Student: The target is threonine dehydratase, with this sequence: MEYSLQSLECADPCTVTVDPDNQIYTLKTFDTSGRVFNEPMELVAWIKKNWSPSQFREPKEYQALLNAIKQELH

The starting binder is an antibody Fv: VH: QVQLVQSGAEVKKPGASVKVSCKASGYTFTDYIMHWVRQAPGQGLEWMGRIRPDRGSTKYAPRLQDRVTMTRDTSTSTVYMELSSLRSEDTAVYYCARDYFIRGMDYWGQGTTVTVSS VL: DVVMTQSPLSLPVTLGQPASISCKSSQSLNYDPDFIELHWFQQRPGQSPRRLIYKTSNLSSGVPDRFSGSGSGTDFTLKISRVEAEDVGVYYCMQHYMMLVTFGQGTRLEIK

The two are predicted to dock like this:
Amino acid sequence: MEYSLQSLECADPCTVTVDPDNQIYTLKTFDTSGRVFNEPMELVAWIKKNWSPSQFREPKEYQALLNAIKQELH
Amino acid sequence: QVQLVQSGAEVKKPGASVKVSCKASGYTFTDYIMHWVRQAPGQGLEWMGRIRPDRGSTKYAPRLQDRVTMTRDTSTSTVYMELSSLRSEDTAVYYCARDYFIRGMDYWGQGTTVTVSS
Amino acid sequence: DVVMTQSPLSLPVTLGQPASISCKSSQSLNYDPDFIELHWFQQRPGQSPRRLIYKTSNLSSGVPDRFSGSGSGTDFTLKISRVEAEDVGVYYCMQHYMMLVTFGQGTRLEIK
């Protein structure tokens, strides 16, 4: 799964990749820096700590992202 | 009408393998996860693993991962569970159960009895 | 490894009286309660399991409203407001977390 969210603060989207089959758990922030996580719940914890619904053009995309991650991790 | 119909009872010797089938009907096969759960006589439910039929990806219980293989055939809407190197403690009823991800196992097959005896 | 602990394991109940079954999960590293799905199942004698409650408190279709579920975090409860003869069987909680599923040991409900 790959999910993109549009930030209010910059033109480049935030992107999240969750691929349990290949053990890939990554995100790219709006400054294009990437982060790699060994486990998916570390990625989720980072998102909850560093992101909020209000920073995105569609605040509902934040919950949609979390729901997509839940489905991928089943 | 949703149905999960499993293959018939099996009697196996220790060291053999068994392959149980579960044929799904009455819903879109690739939209639901399929779990396998077993129950030894007089015991509780033990989760064995699950398969995603859309892409065939699997996750197995750590205790069984060395001996269990799950596959599917989308053309026949059928999931298979194969357990190898059978032991007497593998004597159980084996169930398939479908799941719409976060909602748990809403429909269960009728069960397949596997008896492992010398 | 996550362990689901049910109590009691044996529950004799007088017809018409309430019953309550507890389910407690152990915790692991990187635990997130929002990603735990907790469900309840009933297995009548000689039958396949049947889902009663999903996602803690949502009643499955066709299940009488005398069944209810509650809880959060690691502590969950199934309640039957008035036990009927058809409620005899074994009740299991089930946790789904991070593609792994764990059942509780089961609670055998019997009529005194």
């Amino acid at each position: 799964m790959e999910y993109s969210l549009q930030s209010l603060e910059c033109a480049d989207p935030c992107t999240v990749t969750v691929d349990p089959d290949n053990q890939i758990y990554t995100l790219k922030t709006f400054d294009t820096s990437g982060r790699v996580f060994n486990e998916p719940m570390e990625l989720v914890a980072w998102i909850k700590k560093n992101w909020s619904p209000s920073q995105f053009r569609e605040p509902k995309e934040y919950q949609a992202l979390l729901n997509a991650i839940k489905q991928e991790l089943h | 009408q949703v149905q999960l119909v499993q293959s018939g009872a099996e009697v196996k010797k220790p060291g053999a393998s068994v392959k149980v089938s579960c044929k799904a009907s009455g819903y879109t096969f690739t939209d639901y996860i399929m779990h396998w759960v077993r129950q030894a006589p007089g015991q509780g439910l033990e989760w064995m693993g699950r398969i995603r039929p859309d892409r065939g990806s699997t996750k197995y219980a750590p205790r069984l991962q060395d001996r269990v293989t799950m596959t599917r055939d989308t053309s026949t809407s059928t999931v298979y569970m194969e357990l190898s190197s059978l032991r007497s403690e593998d004597t159980a009823v084996y169930y398939c159960a479908r799941d719409y991800f976060i909602r748990g196992m809403d429909y269960w097959g009728q069960g397949t009895t596997v008896t492992v005896s010398s | 490894d996550v362990v689901m602990t049910q109590s009691p394991l044996s529950l004799p109940v007088t017809l018409g009286q309430p019953a309550s079954i507890s389910c407690k999960s152990s915790q692991s590293l990187n635990y997130d309660p929002d990603f735990i799905e907790l469900h309840w199942f009933q297995q009548r004698p000689g039958q396949s399991p049947r889902r009663l409650i999903y996602k803690t408190s949502n009643l499955s279709s066709g299940v009488p409203d005398r069944f209810s579920g509650s809880g959060s975090g690691t502590d969950f409860t199934l309640k039957i407001s008035r036990v009927e003869a058809e409620d005899v069987g074994v009740y299991y909680c089930m946790q789904h977390y991070m593609m792994l599923v764990t059942f509780g040991q089961g609670t055998r409900l019997e009529i005194k």

What is the site like?

Tutor: It is mostly helical. Target Pro40, Met41, Val44, Ile69 and Leu73 offer a hydrophobic surface, Asp21, Lys48, Lys70 and Glu72 supply charges, and His74 ends the chain. Numbering is sequential along each chain shown. Binder residues are labelled heavy or light; all others are the target's. Every structure and binding change here is computed, not measured.

Student: Let's call the best design so far the template. The first candidate has heavy p.Arg52Gly, light p.Phe35Tyr and light p.Tyr97Ile. Heavy Arg52 salt-bridges Glu72 and hydrogen-bonds to the Gln71 and His74 backbone. Light Phe35 rests against Met41, Val44, Ile69 and Lys70, while light Tyr97 grazes Met41. Is this an upgrade?

Tutor: No, it's predicted to be a large downgrade, with no reliable placement on the target. Glycine cannot replace arginine's polar bonds, which may contribute, but three swaps share the result.

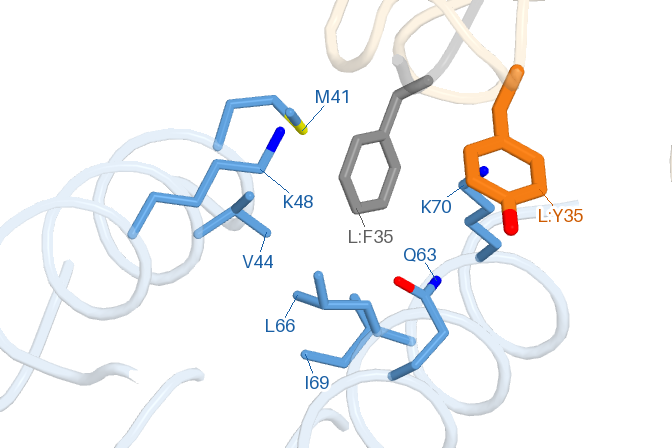
Light p.Phe35Tyr overlaid on the template's pose near Met41, Val44 and Ile69, with the old side chain gray, the new orange and target residues blue. The close-ups each come from a single predicted structure, whose polar contacts are dashed; the description keeps to bonds found in a majority of the models.

Student: What about heavy p.Arg52Ser, heavy p.Arg55Lys and light p.Met99Glu? Both arginines pair with Glu72, and heavy Arg55 also with Asp21. Light Met99 contacts Pro20, Leu73 and His74, with a backbone hydrogen bond to Leu73. Is it worth synthesizing for tighter binding?

Tutor: No, it's expected to bind far worse. Its contacts are uncertain, but trading a positive charge for a negative one near acidic target residues is plausibly unfavorable.

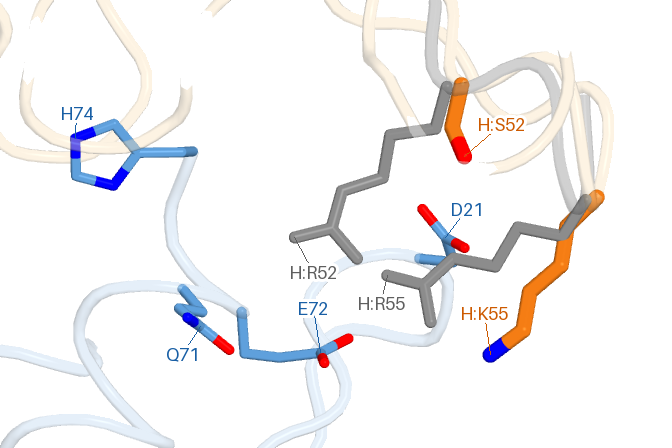
Heavy p.Arg52Ser and p.Arg55Lys overlaid on the template's pose near Asp21 and Glu72.

Student: Take heavy p.Arg52Leu, p.Ser57Gly and p.Phe101Met. The arginine holds the target's tail, the serine brushes Asp21, and the phenylalanine lies against Gln71 and His74. Improvement or regression?

Tutor: A large predicted regression, without a dependable pose. Leucine offers bulk but no charge or side-chain hydrogen bonds, so lost polar contacts are again a possible cause.

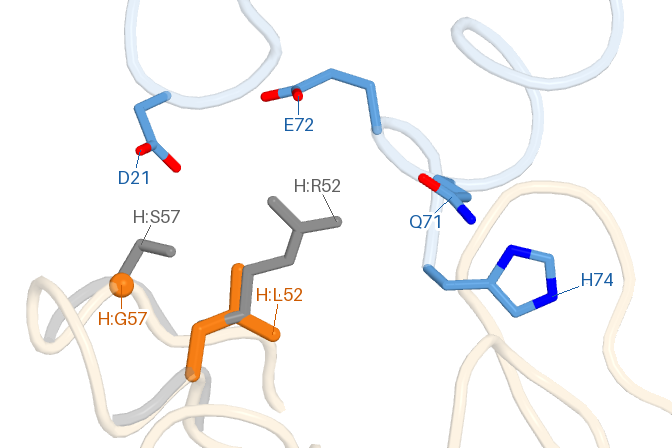
Heavy p.Arg52Leu and p.Ser57Gly overlaid on the template's pose near Asp21, Gln71 and Glu72.

Student: Is heavy p.Arg52Val with light p.Phe35Tyr and p.Tyr97Phe an upgrade? These alter the Glu72 bridge, the ring on the hydrophobic surface and a faint Met41 contact.

Tutor: No, modelled binding falls steeply, and no clear arrangement emerges. Valine lacks arginine's reach and charge, though its effect isn't separable from the others.

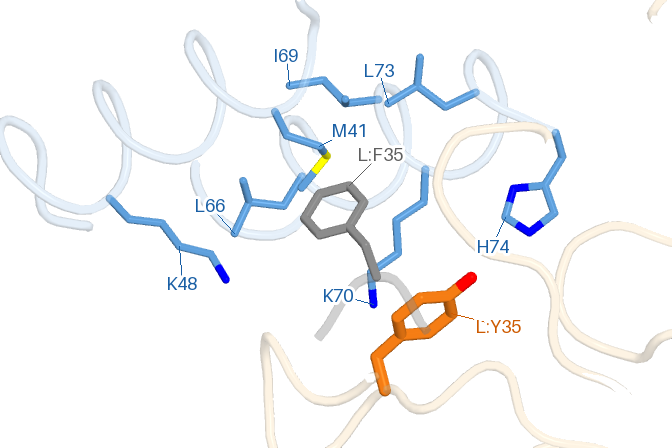
Light p.Phe35Tyr overlaid on the template's pose near Met41, Ile69 and Leu73.

Student: Heavy Arg50 hydrogen-bonds to the His74 backbone, and light Asn30 skims Met41 and Glu42. Is heavy p.Arg50Ala with light p.Asn30Asp worth making?

Tutor: No, predicted binding is much weaker, and the geometry is unresolved. Alanine cannot make that bond, and aspartate might repel Glu42.

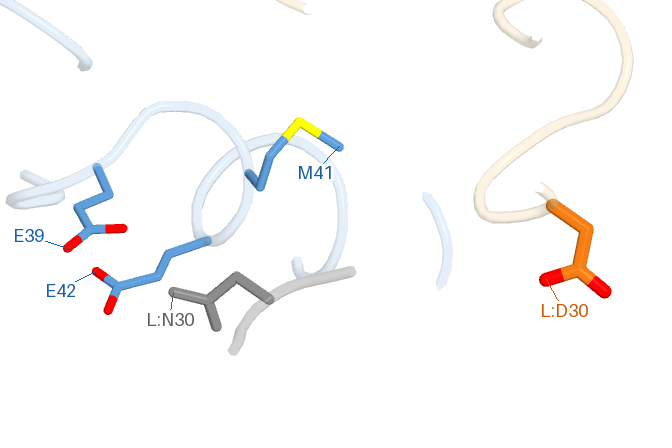
Light p.Asn30Asp overlaid on the template's pose near Glu39, Met41 and Glu42.

Student: Light p.Asp32Asn and p.Phe35Tyr change a salt-bridge partner of Lys48 and the ring against Val44 and Ile69. Does binding improve or regress?

Tutor: It's computed to regress sharply, with no trustworthy pose. Asparagine gives up the charge, while tyrosine may push a hydroxyl into greasy surroundings. Either could hurt.

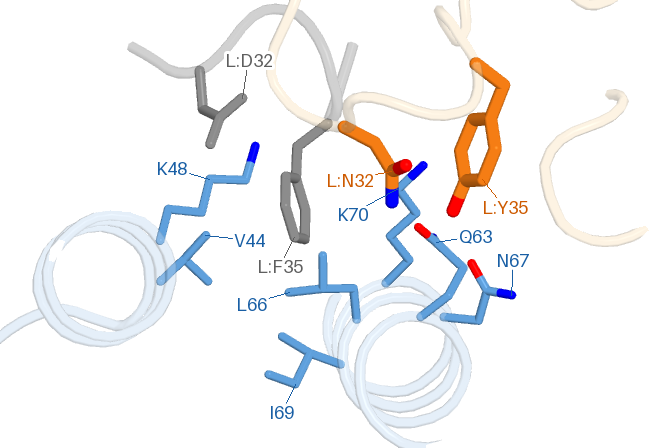
Light p.Phe35Tyr and p.Asp32Asn overlaid on the template's pose near Val44, Lys48 and Ile69.

Student: Heavy p.Arg50Gly and light p.Asn30Val revisit the His74 backbone bond and the glancing contact with Met41 and Glu42. An upgrade?

Tutor: No, a large predicted downgrade, with uncertain docking. Both candidates lacking heavy Arg50 fare badly, suggesting its bond matters, but both also change light Asn30.

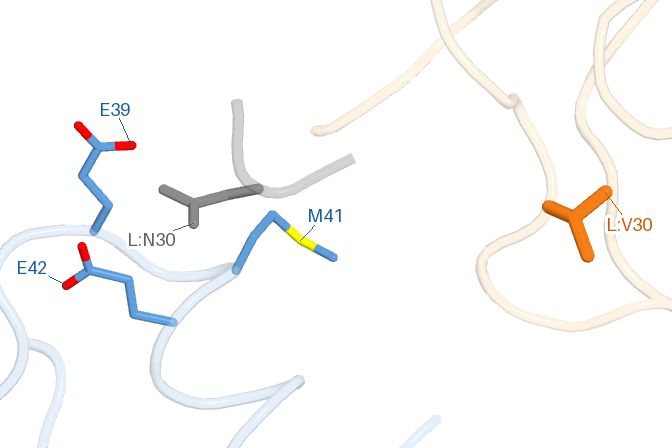
Light p.Asn30Val overlaid on the template's pose near Glu39, Met41 and Glu42.

Student: Consider heavy p.Asp54Lys, heavy p.Ile102Asp and light p.Met99Thr. Heavy Asp54 has no lasting contact, heavy Ile102 leans on His74, and light Met99 meets Pro20, Leu73 and His74. Worth synthesizing?

Tutor: Yes, it's predicted to bind better, and it becomes the template. Heavy Asp102 forms a salt bridge with Lys70. Light Thr99 keeps the Leu73 backbone bond and His74 contact, while heavy Lys54 has no steady partner. The new charge pair is a plausible reason, though it isn't isolated.

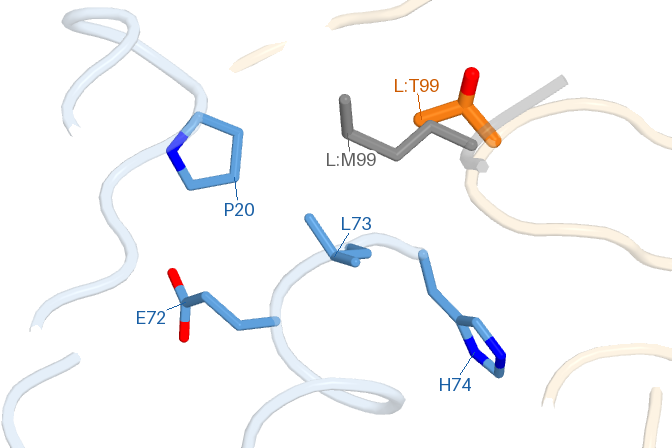
Light p.Met99Thr with Pro20, Glu72, Leu73 and His74.

Student: Now heavy p.Asp99His with light p.Tyr97Phe and p.Val101Ile. The aspartate just reaches His74, the tyrosine grazes Met41, and the valine has no regular target contact. Improvement or regression?

Tutor: A predicted improvement, so all three join the template. Light Phe97 now settles against Met41, while heavy His99 only brushes His74 and light Ile101 remains unengaged. Dropping the hydroxyl may suit the nonpolar methionine, although the other swaps could contribute.

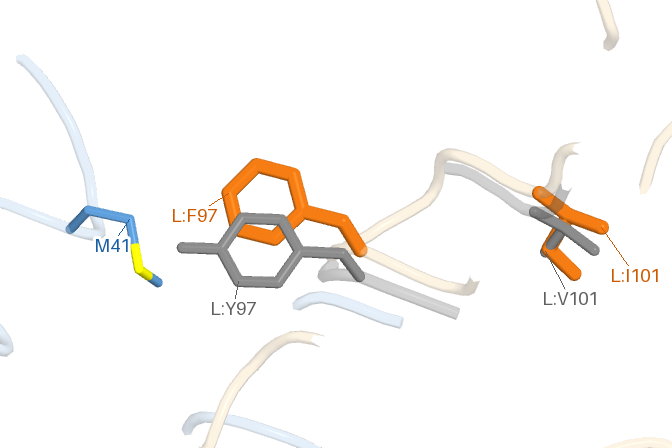
Light p.Tyr97Phe and p.Val101Ile with Met41.

Student: Is heavy p.Lys59Gly with light p.Asp32Glu and p.Thr99Asp an upgrade? Heavy Lys59 skims Asp21, light Asp32 pairs with Lys48, and light Thr99 bonds to Leu73 backbone to backbone.

Tutor: No, a large computed downgrade, leaving the pose in doubt. Glutamate's extra length could misalign the Lys48 pair, or a charge beside Leu73 could be costly.

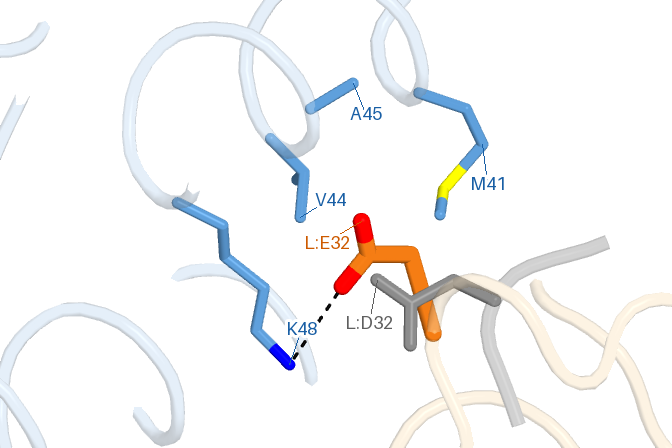
Light p.Asp32Glu with Met41, Val44 and Lys48.

Student: In this template, heavy Phe101 contacts Asn67 and Gln71 and has a backbone hydrogen bond to His74. Heavy Asp102 and light Glu37 both pair with Lys70, and the glutamate also hydrogen-bonds to His74. Is heavy p.Phe101Gln and p.Asp102Gly with light p.Glu37Ser worth making?

Tutor: No, it's expected to bind far worse, and no convincing complex forms. Removing both acidic side chains from Lys70 is a likely contributor.

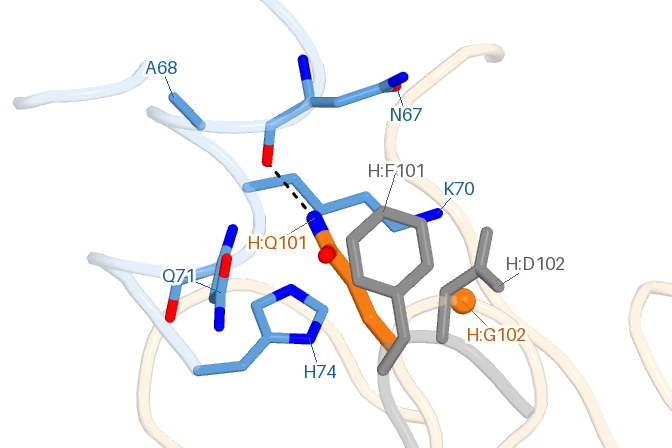
Heavy p.Phe101Gln and p.Asp102Gly with Asn67, Lys70, Gln71 and His74.

Student: Heavy p.Ser57Thr and p.Phe101Asn change the slight Asp21 contact and that same ring on Asn67 and Gln71. Better or worse?

Tutor: Neither; predicted binding is on par, and the template stays. Heavy Thr57 still grazes Asp21, and heavy Asn101 only skims Gln71 and His74. The ring seems dispensable in this setting.

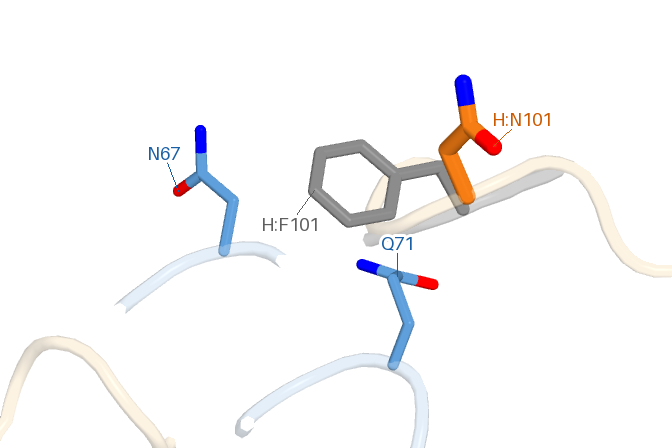
Heavy p.Phe101Asn with Asn67 and Gln71.

Student: Heavy p.His99Asp and light p.Thr99Met restore starting residues at the faint His74 contact and the Leu73 backbone bond. Light p.Glu37Ser also replaces a partner of Lys70 and His74. Is the trio an upgrade?

Tutor: No, a large predicted downgrade. Heavy Asp99 hydrogen-bonds to His74 and light Met99 keeps the backbone bond, but light Ser37 holds neither partner. Losing the glutamate may be responsible, though the reversions cloud that reading.

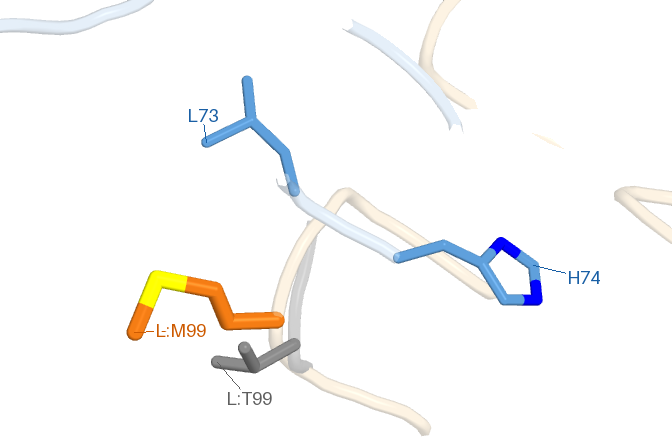
Light p.Thr99Met with Leu73 and His74.

Student: Would heavy p.Ile33His with heavy p.Phe101Asn merit synthesis? The isoleucine sits against His74, the phenylalanine against Asn67 and Gln71.

Tutor: No, it's modelled to bind worse. Heavy His33 still meets His74, and heavy Asn101 makes only marginal contacts. Heavy Arg52 gains a Glu72 salt bridge but loses its Gln71 backbone bond. Since the asparagine is tolerated in another pairing, suspicion leans toward the histidine.

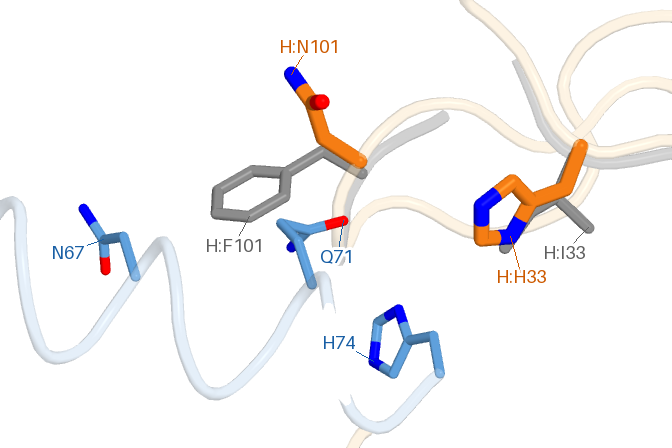
Heavy p.Phe101Asn and p.Ile33His with Asn67, Gln71 and His74.

Student: Heavy Lys59 brushes Asp21, and light Met98 nestles among Pro40, Met41 and Leu73. Is heavy p.Lys59Asn with light p.Met98Phe an improvement or a regression?

Tutor: A large predicted regression. Heavy Asn59 leaves Asp21, which heavy Ser57 now hydrogen-bonds, and light Phe98 adds Val44 to its neighbors. However, heavy Arg50 loses its His74 bond, light Phe35 loses Met41, and light Lys55 approaches the like-charged Lys70. Perhaps the rigid ring displaces surrounding contacts.

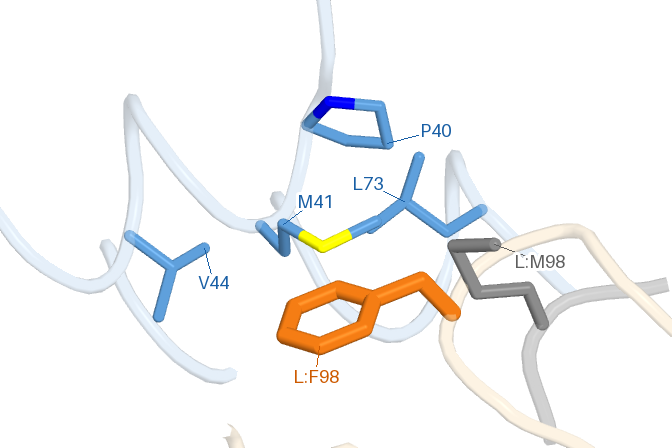
Light p.Met98Phe with Pro40, Met41, Val44 and Leu73.

Student: How about heavy p.Arg52Gln, heavy p.Phe101Leu and light p.Met98His? The arginine currently bonds to the backbone of Gln71, Glu72 and His74. The phenylalanine covers Asn67 and Gln71, and the methionine Pro40, Met41 and Leu73. An upgrade?

Tutor: No, computed binding is far poorer, with no settled pose. Glutamine may not reproduce arginine's bonds, and histidine may be too polar or rigid for methionine's place.

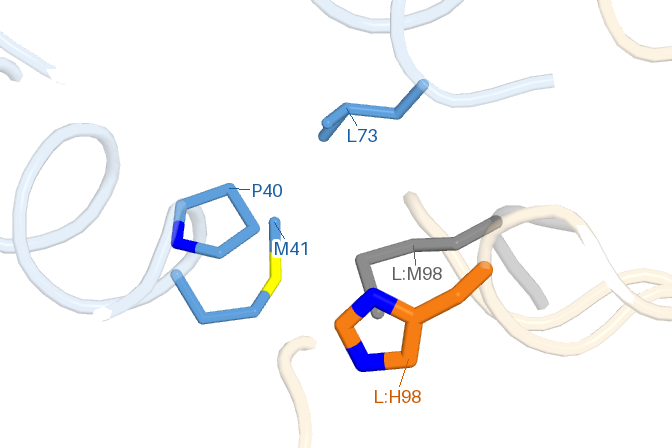
Light p.Met98His with Pro40, Met41 and Leu73.

Student: Light p.Asn30Leu and p.Leu38Arg replace residues with no persistent target contact in the template. Is that candidate worth synthesizing?

Tutor: Yes, it's predicted to bind better and becomes the template. Neither new residue engages the target steadily. Elsewhere, light Asp32 gains contact with Met41, and light Lys55 comes near Lys70 despite their like charges. These contacts don't clearly explain the gain.

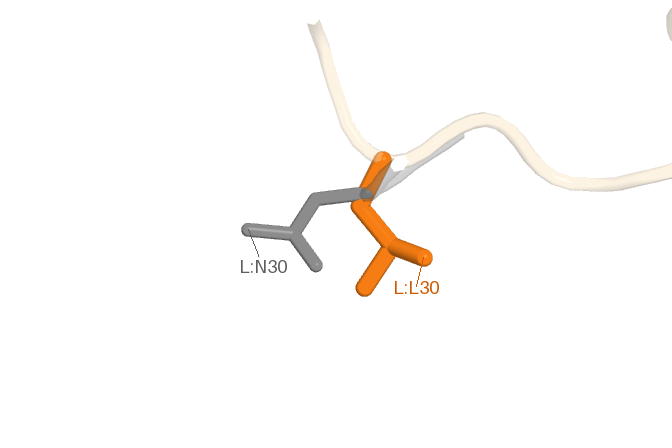
Light p.Asn30Leu, with no target residue close enough to draw.

Student: Light Asp32 touches Met41 and pairs with Lys48, light Phe35 spans the hydrophobic surface, and light His96 rests on His74. Do light p.Asp32Thr, p.Phe35Tyr and p.His96Asn bring improvement or regression?

Tutor: A large predicted regression, without a credible placement. The lost charge, the added hydroxyl and the smaller side chain beside His74 could each contribute.

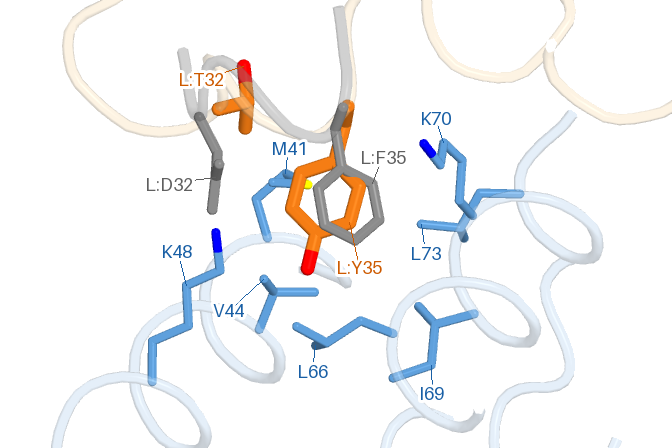
Light p.Phe35Tyr and p.Asp32Thr overlaid on the template's pose near Met41, Val44 and Lys48.

Student: Which design is best overall?

Tutor: The template carrying heavy p.Asp54Lys, p.Asp99His and p.Ile102Asp, plus light p.Asn30Leu, p.Leu38Arg, p.Tyr97Phe, p.Met99Thr and p.Val101Ile. Its predicted binding is far better than the start's, though confidence in the interface is moderate. Its sequence is: VH: QVQLVQSGAEVKKPGASVKVSCKASGYTFTDYIMHWVRQAPGQGLEWMGRIRPKRGSTKYAPRLQDRVTMTRDTSTSTVYMELSSLRSEDTAVYYCARHYFDRGMDYWGQGTTVTVSS VL: DVVMTQSPLSLPVTLGQPASISCKSSQSLLYDPDFIERHWFQQRPGQSPRRLIYKTSNLSSGVPDRFSGSGSGTDFTLKISRVEAEDVGVYYCMQHFMTLITFGQGTRLEIK

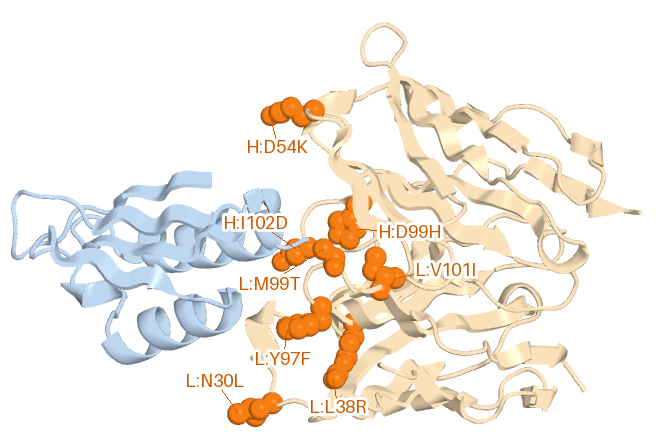
The final complex, with the target pale blue, the binder pale orange and side chains differing from the start as orange spheres.

Student: So what does this target want from a binder?

Tutor: The predictions favor acids facing its lysines: light Asp32 and Asp34 at Lys48, and light Glu37 and heavy Asp102 at Lys70. They favor nonpolar side chains around Met41, supplied by light Phe35, light Phe97 and the flexible light Met98. They also favor long hydrogen-bond donors, heavy Arg50 and heavy Arg52, holding the tail's backbone while heavy Ile33 and light His96 flank His74. Heavy position 101 looks more forgiving.

They argue against replacing those arginines, removing those acids, putting tyrosine at light 35 or placing a ring at light 98. Every swap comes in combination with others, so each single-position preference remains an inference.